The target was endoribonuclease YbeY from Myxococcota.

Target sequence: MRANLKNTVSVSTRGGPFEGVSAAGVRRRAEKMLDHLGIRGVELSIGLVDDAAIHALNRSFRKKDKPTDVLAFPMLEELPETPGRKPKRGRKKGPAIGELTGLLGDVIISIETAERQAQENNRPLTSELTMLLAHGLLHLVGFDHLTDAEERAMTEATRDLEEAAAARAIAKTGERRPKSPAAAQARKR

Starting minibinder: MSEEEARRIRRRMRIKYEIFKAHPDARGIRDLREILAALGYDVEAETPEEMERIVDEVLEKAEREEQ

Predicted structure:
Amino acid sequence: MRANLKNTVSVSTRGGPFEGVSAAGVRRRAEKMLDHLGIRGVELSIGLVDDAAIHALNRSFRKKDKPTDVLAFPMLEELPETPGRKPKRGRKKGPAIGELTGLLGDVIISIETAERQAQENNRPLTSELTMLLAHGLLHLVGFDHLTDAEERAMTEATRDLEEAAAARAIAKTGERRPKSPAAAQARKR
Amino acid sequence: MSEEEARRIRRRMRIKYEIFKAHPDARGIRDLREILAALGYDVEAETPEEMERIVDEVLEKAEREEQ
């Protein structure tokens, strides 16, 4: 029996090369986010792609014929309880976030859209990618933003993950930006 | 393999396949081969065209069975 389970994070890059993007850096940031959430023993897949690839996904899976910044594809059978969401009446509560195991799912980020958003928000691409990754990861574990309470909970959790992922001097300088990932607003299964 | 597990693997294959069609290269062939192996297919495709033919066939079969 393993005494300590580890998360497995895989990162793929398709449609590059992408200047200023480190797959290892993205993996490390995702690992820190999972650690912050208290998650151990899960698998997470991250795809860093161009607009063409995410456009095809958005069309095929969301029926939206346009690129987007991030898509999340959850694979959990039961979603955990998350702040801001009311449990469904008559249903058993889901697992705690720290009890999750197995394949969380896929987070797919368009580097090209992230580059444009980083420029529009006057911040580094790495910061924009970290925000999009945090947002996608939170969707995989059951966060949403369909109500005002859910939106507030997800915004706060996103900031917490960003800070955890950037736990160096940069995180202490107060880099905070509003976030509005369009794909995070898609209804989810 | 349970039907539910097979559906989840096929969902991942559809995701990877859309990305592959945008960028049909050797890495994409390897990614799809791994997923196909998880579904029980031992694939010998060496070109994008061969891989597309195989994945299309697998997905068409799955759609017929799911309807």

All structures and binding effects described here were predicted by computation, and none was measured in an experiment.

The first variant, R27E, came out ahead in the prediction and became the current lead. In the binder's second helix, the arginine had only grazed the target from V11 to R14, and the glutamate stayed similarly peripheral. No new bond explained the gain, but replacing a positive charge with a negative one near target R14 plausibly eased repulsion.

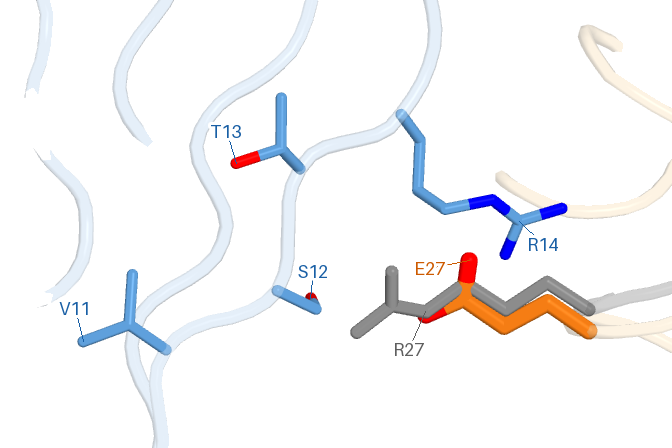
R27E beside target V11, S12, T13 and R14, with the old side chain gray, the new one orange and target residues blue. These views use one predicted model apiece and draw its polar contacts as dashes; the text counts only contacts that most of the models share.

H23V, in the loop after the binder's first helix, left predicted binding about level and was not kept. Valine gave up the histidine's hydrogen bond and packing with target D50, but still rested against target R14 and G15 and held the backbone hydrogen bond to R14. The D50 contacts therefore seemed dispensable while the rest remained.

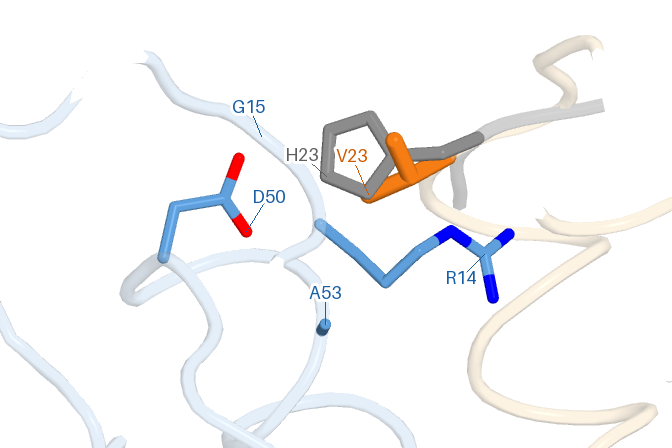
H23V with target R14, G15, D50 and A53.

With E18W, in the first helix, the modelled interface deteriorated. The glutamate had lain against target L57 and S60. Tryptophan preserved that, reached target F61 and hydrogen-bonded to S60, while the binder's own R14 lost touch with F61. The bulky ring may have displaced its neighbour, although the contacts gave no clear cause.

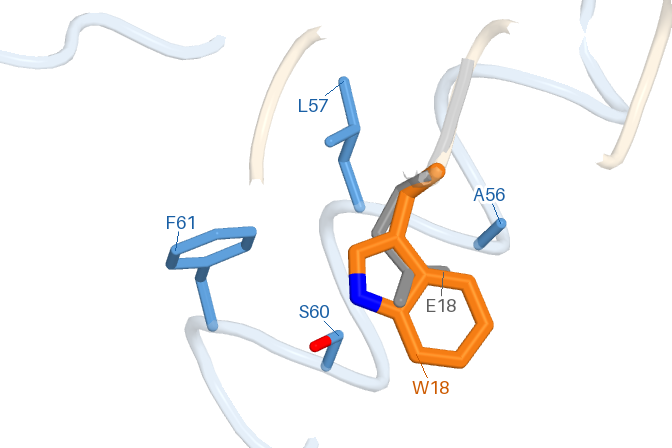
E18W with target A56, L57, S60 and F61.

R12H+H23N fell far behind the current lead in the prediction. In the first helix, binder R12 had formed salt bridges with target E43 and D106 and leaned on L103, whereas the shorter, mostly neutral histidine offered only a hydrogen bond to D106. Asparagine at 23 still bonded to target D50 but let go of R14 and G15. Either swap could have been responsible.

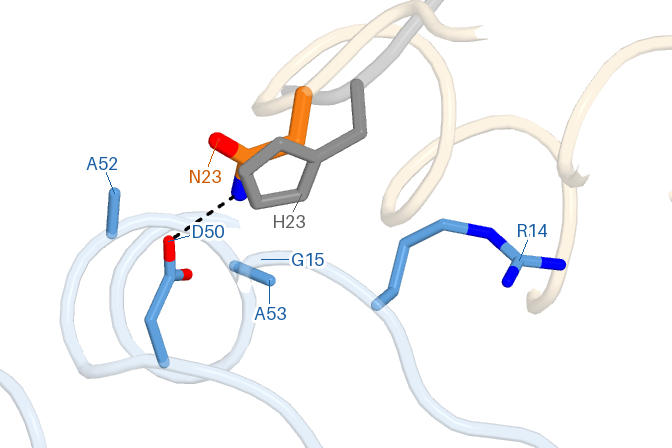
H23N with target R14, G15, D50, A52 and A53.

H23D was predicted to diminish binding sharply. Aspartate merely brushed target R14 and G15, without the histidine's hydrogen bonds, and binder R8 lost its salt bridge to target E77. Since valine had been tolerated, the likely problems were the lost hold on R14 and G15 and a negative charge placed near target D50.

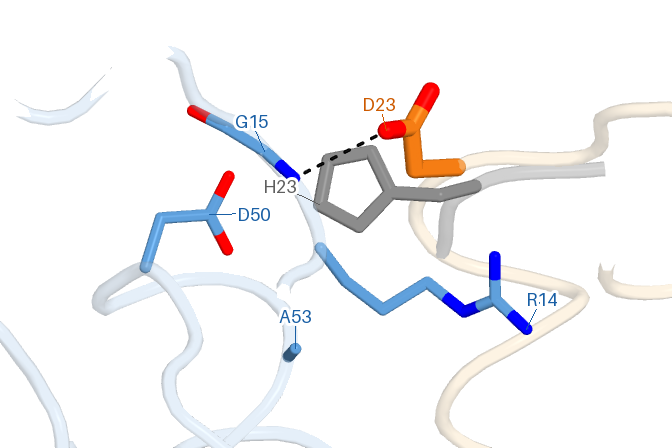
H23D with target R14, G15, D50 and A53.

R14K, in the binder's first helix, made no appreciable difference to the prediction, so the current lead stood. Lysine lay against target F61 as arginine had, suggesting that either long side chain could supply this contact.

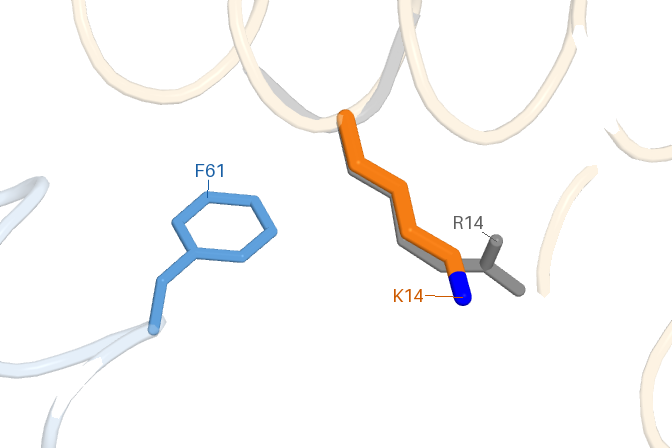
Binder swap R14K beside target F61.

K16W, also in the first helix, improved the modelled interface greatly and was carried forward. Lysine had made a hydrogen bond to target S45 and a salt bridge to D106. Tryptophan instead settled against target S12, D106 and I108, and hydrogen-bonded to D106. Its broad ring probably suited this strand surface by covering nonpolar atoms while still offering a polar partner. Elsewhere, binder R8 gained packing with target M75, as did binder R12 with D106, and binder D31 bonded to target S12.

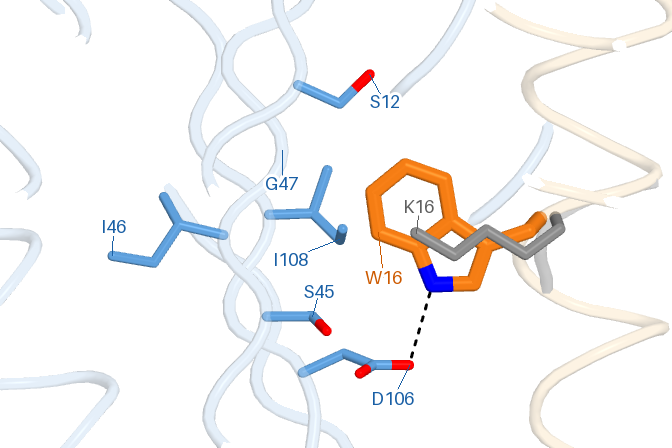
K16W with target S12, S45, I46, G47, D106 and I108.

Against that new lead, W16K+I19L came out far behind in the prediction. The restored lysine scarcely reached target S45 and D106, and the supporting contacts that had accompanied tryptophan vanished. One helical turn along, isoleucine had touched target R14, L57 and I108, while leucine met A53 and L57. Losing the ring probably accounted for much of the decline, leaving leucine's own effect unknown.

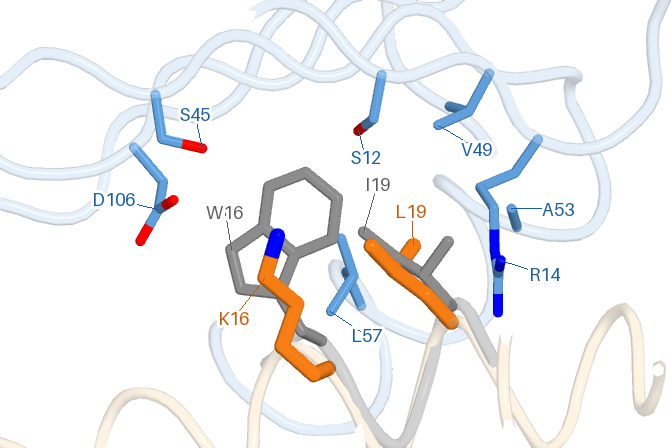
W16K+I19L with target S12, R14, S45, V49, A53, L57 and D106.

Predicted binding held steady with D31E, in the second helix, and the swap was set aside. Both acids made a hydrogen bond to target S12 and a salt bridge to target R14, so the site apparently accommodated a carboxylate at either length.

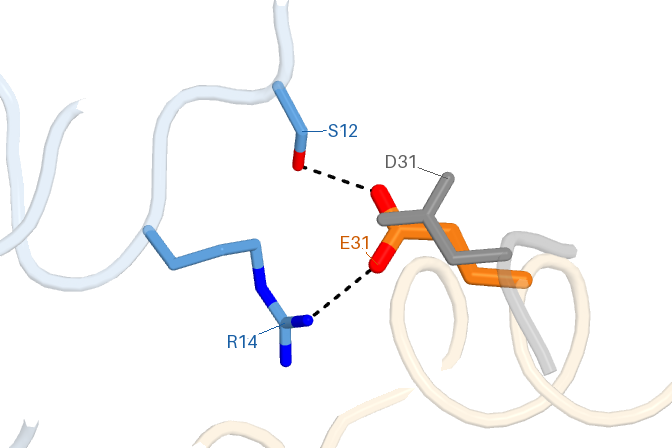
D31E with target S12 and R14.

R11L, in the first helix, finished roughly even with the current lead in the prediction and was not adopted. Arginine's hydrogen bond to the backbone of target P74 gave way to leucine's nonpolar contact with target F61 and M75. This looked like an even trade between different kinds of interaction.

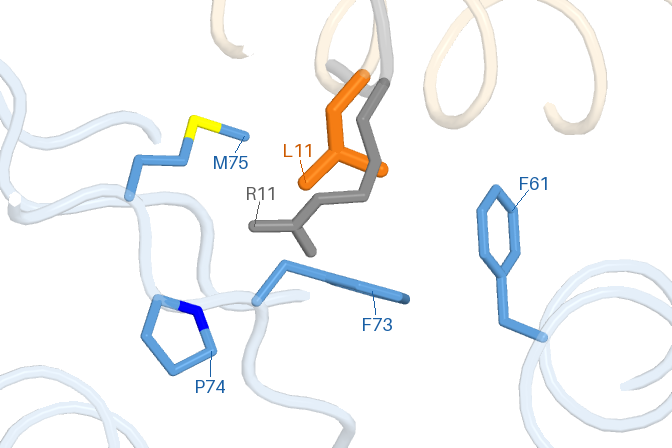
R11L with target F61, F73, P74 and M75.

Under R12L+E18D, the modelled interface deteriorated severely. Leucine at 12 retained only the contact with target M75, giving up arginine's salt bridges to E43 and D106, its hydrogen bond to S45 and its packing with L103 and D106. Aspartate at 18 still touched target L57 and exchanged packing against S60 for a hydrogen bond. New bonds from binder E27 to target R14 did not compensate. Leaving the acidic patch without its arginine seemed the likelier cause, but neither swap was tested alone.

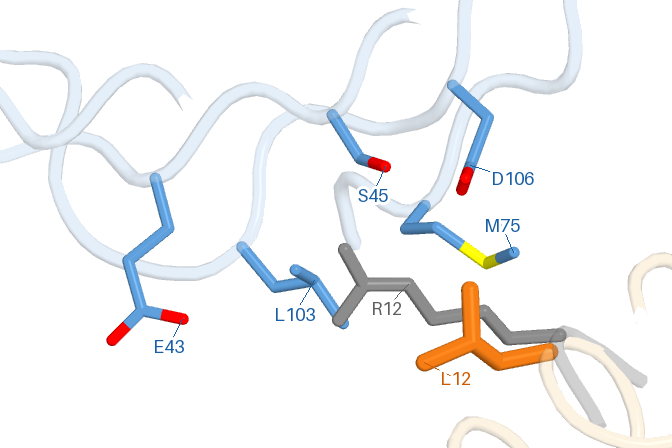
R12L with target E43, S45, M75, L103 and D106.

W16K+H23N was predicted to diminish binding by a wide margin. Lysine again stood at the edge of the surface that tryptophan had covered around target S12, D106 and I108. Asparagine this time preserved the hydrogen bonds to target R14 and D50, but lacked histidine's close fit against those residues and G15. With tryptophan removed too, the cost of asparagine could not be separated out.

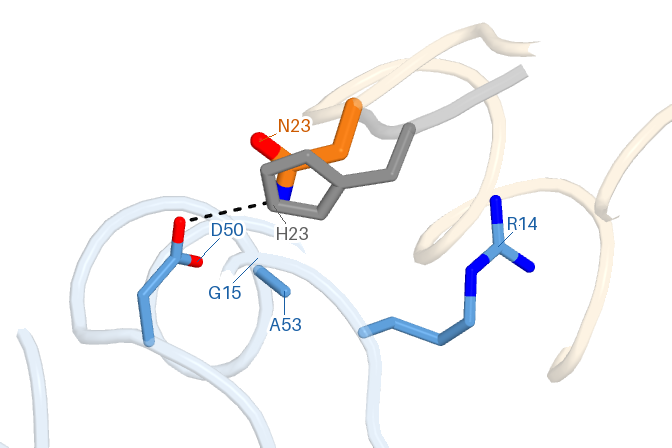
H23N with target R14, G15, D50 and A53.

The prediction placed E18Y behind the current lead. Tyrosine kept glutamate's contacts with target L57 and S60 and added F61, while binder W16 stopped packing against target D106. As with tryptophan at 18, an aromatic ring reached more of the target without any predicted benefit.

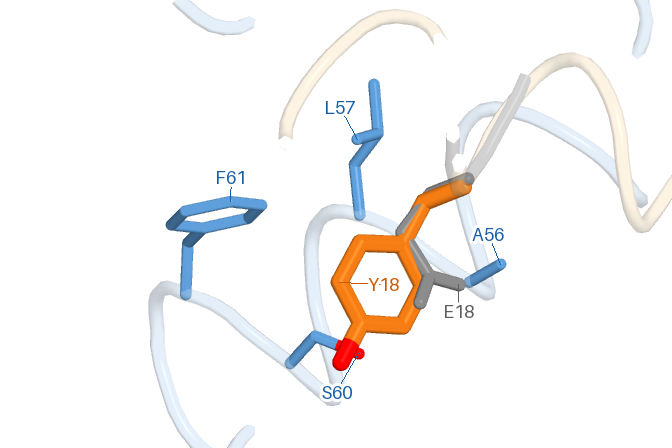
E18Y with target A56, L57, S60 and F61.

E18A diminished predicted binding as well. Alanine only skimmed target A56 and L57, where glutamate had lain along L57 and S60. Because both rings and a small side chain had fared worse, glutamate may have offered a suitable reach, or its charge may have helped in a way the contacts did not show.

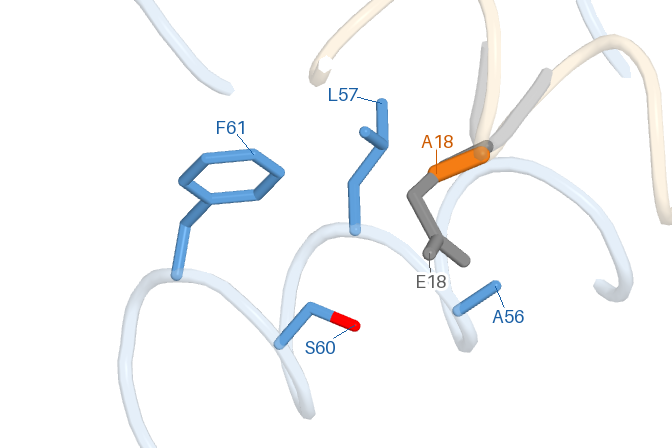
E18A with target A56, L57, S60 and F61.

R11L+A22V was predicted to boost binding, and both swaps were kept. At the end of the first helix, alanine had touched only target A53, while the larger valine also reached A52. Leucine at 11 traded the bond to target P74 for contact with M75. Meanwhile, binder W16 gained packing with target I46 and lost it with D106, and binder R8 lost its salt bridge to target E77. Since R11L alone had been neutral on the same lead, valine probably supplied the gain, either by itself or together with leucine.

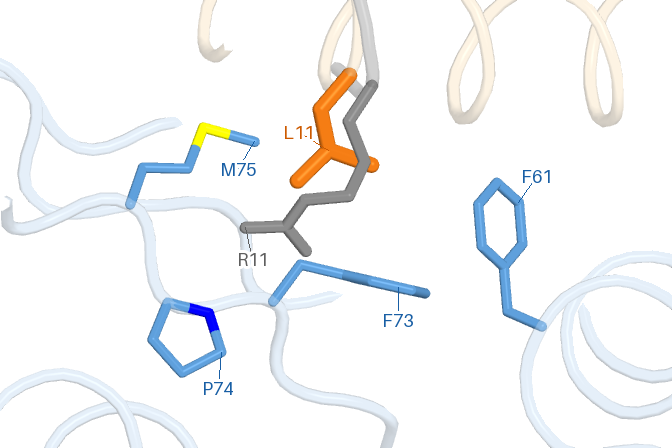
R11L with target F61, F73, P74 and M75.

That variant was the best overall. It carried R11L+K16W+A22V+R27E and came out far ahead of the start in the prediction, with a confidently modelled interface.

Final minibinder: MSEEEARRIRLRMRIWYEIFKVHPDAEGIRDLREILAALGYDVEAETPEEMERIVDEVLEKAEREEQ

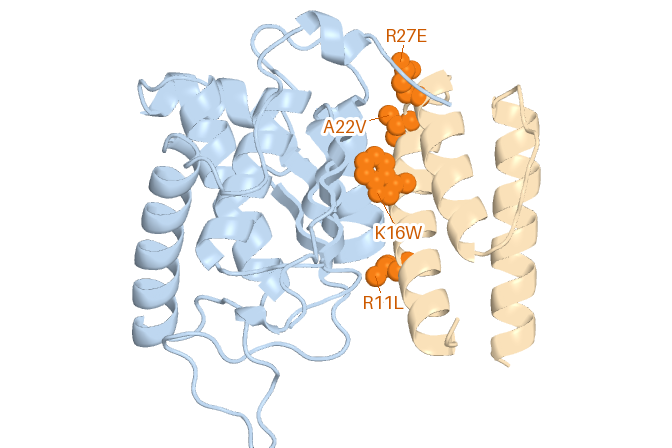
The whole final complex, with the target pale blue, the binder pale orange and side chains that differ from the start as orange spheres.

Taken together, the predictions favored a binder whose first helix placed tryptophan at 16 against the target's strands, around S12, I46, G47 and I108, and arginine at 12 between the target's acidic E43 and D106. Nonpolar side chains filled out that face: binder I15, which was never varied, against target L57, F61 and F73, binder I19 against target R14, V49 and L57, and valine at 22 against target A52 and A53. Glutamate remained the preferred residue at binder position 18.

Around target R14, the predictions favored acidic company, with glutamate at binder position 27, either acid at 31, and a salt bridge from the unvaried D25. Position 23 appeared to need a side chain that fitted against target R14 and G15, as histidine and valine did. Binder positions 11 and 14 were more forgiving. The choices to avoid were lysine at 16, aspartate at 23, arginine at 27, and tryptophan, tyrosine or alanine at 18. Replacing binder R12 also looked unfavorable, though that evidence came only from paired swaps.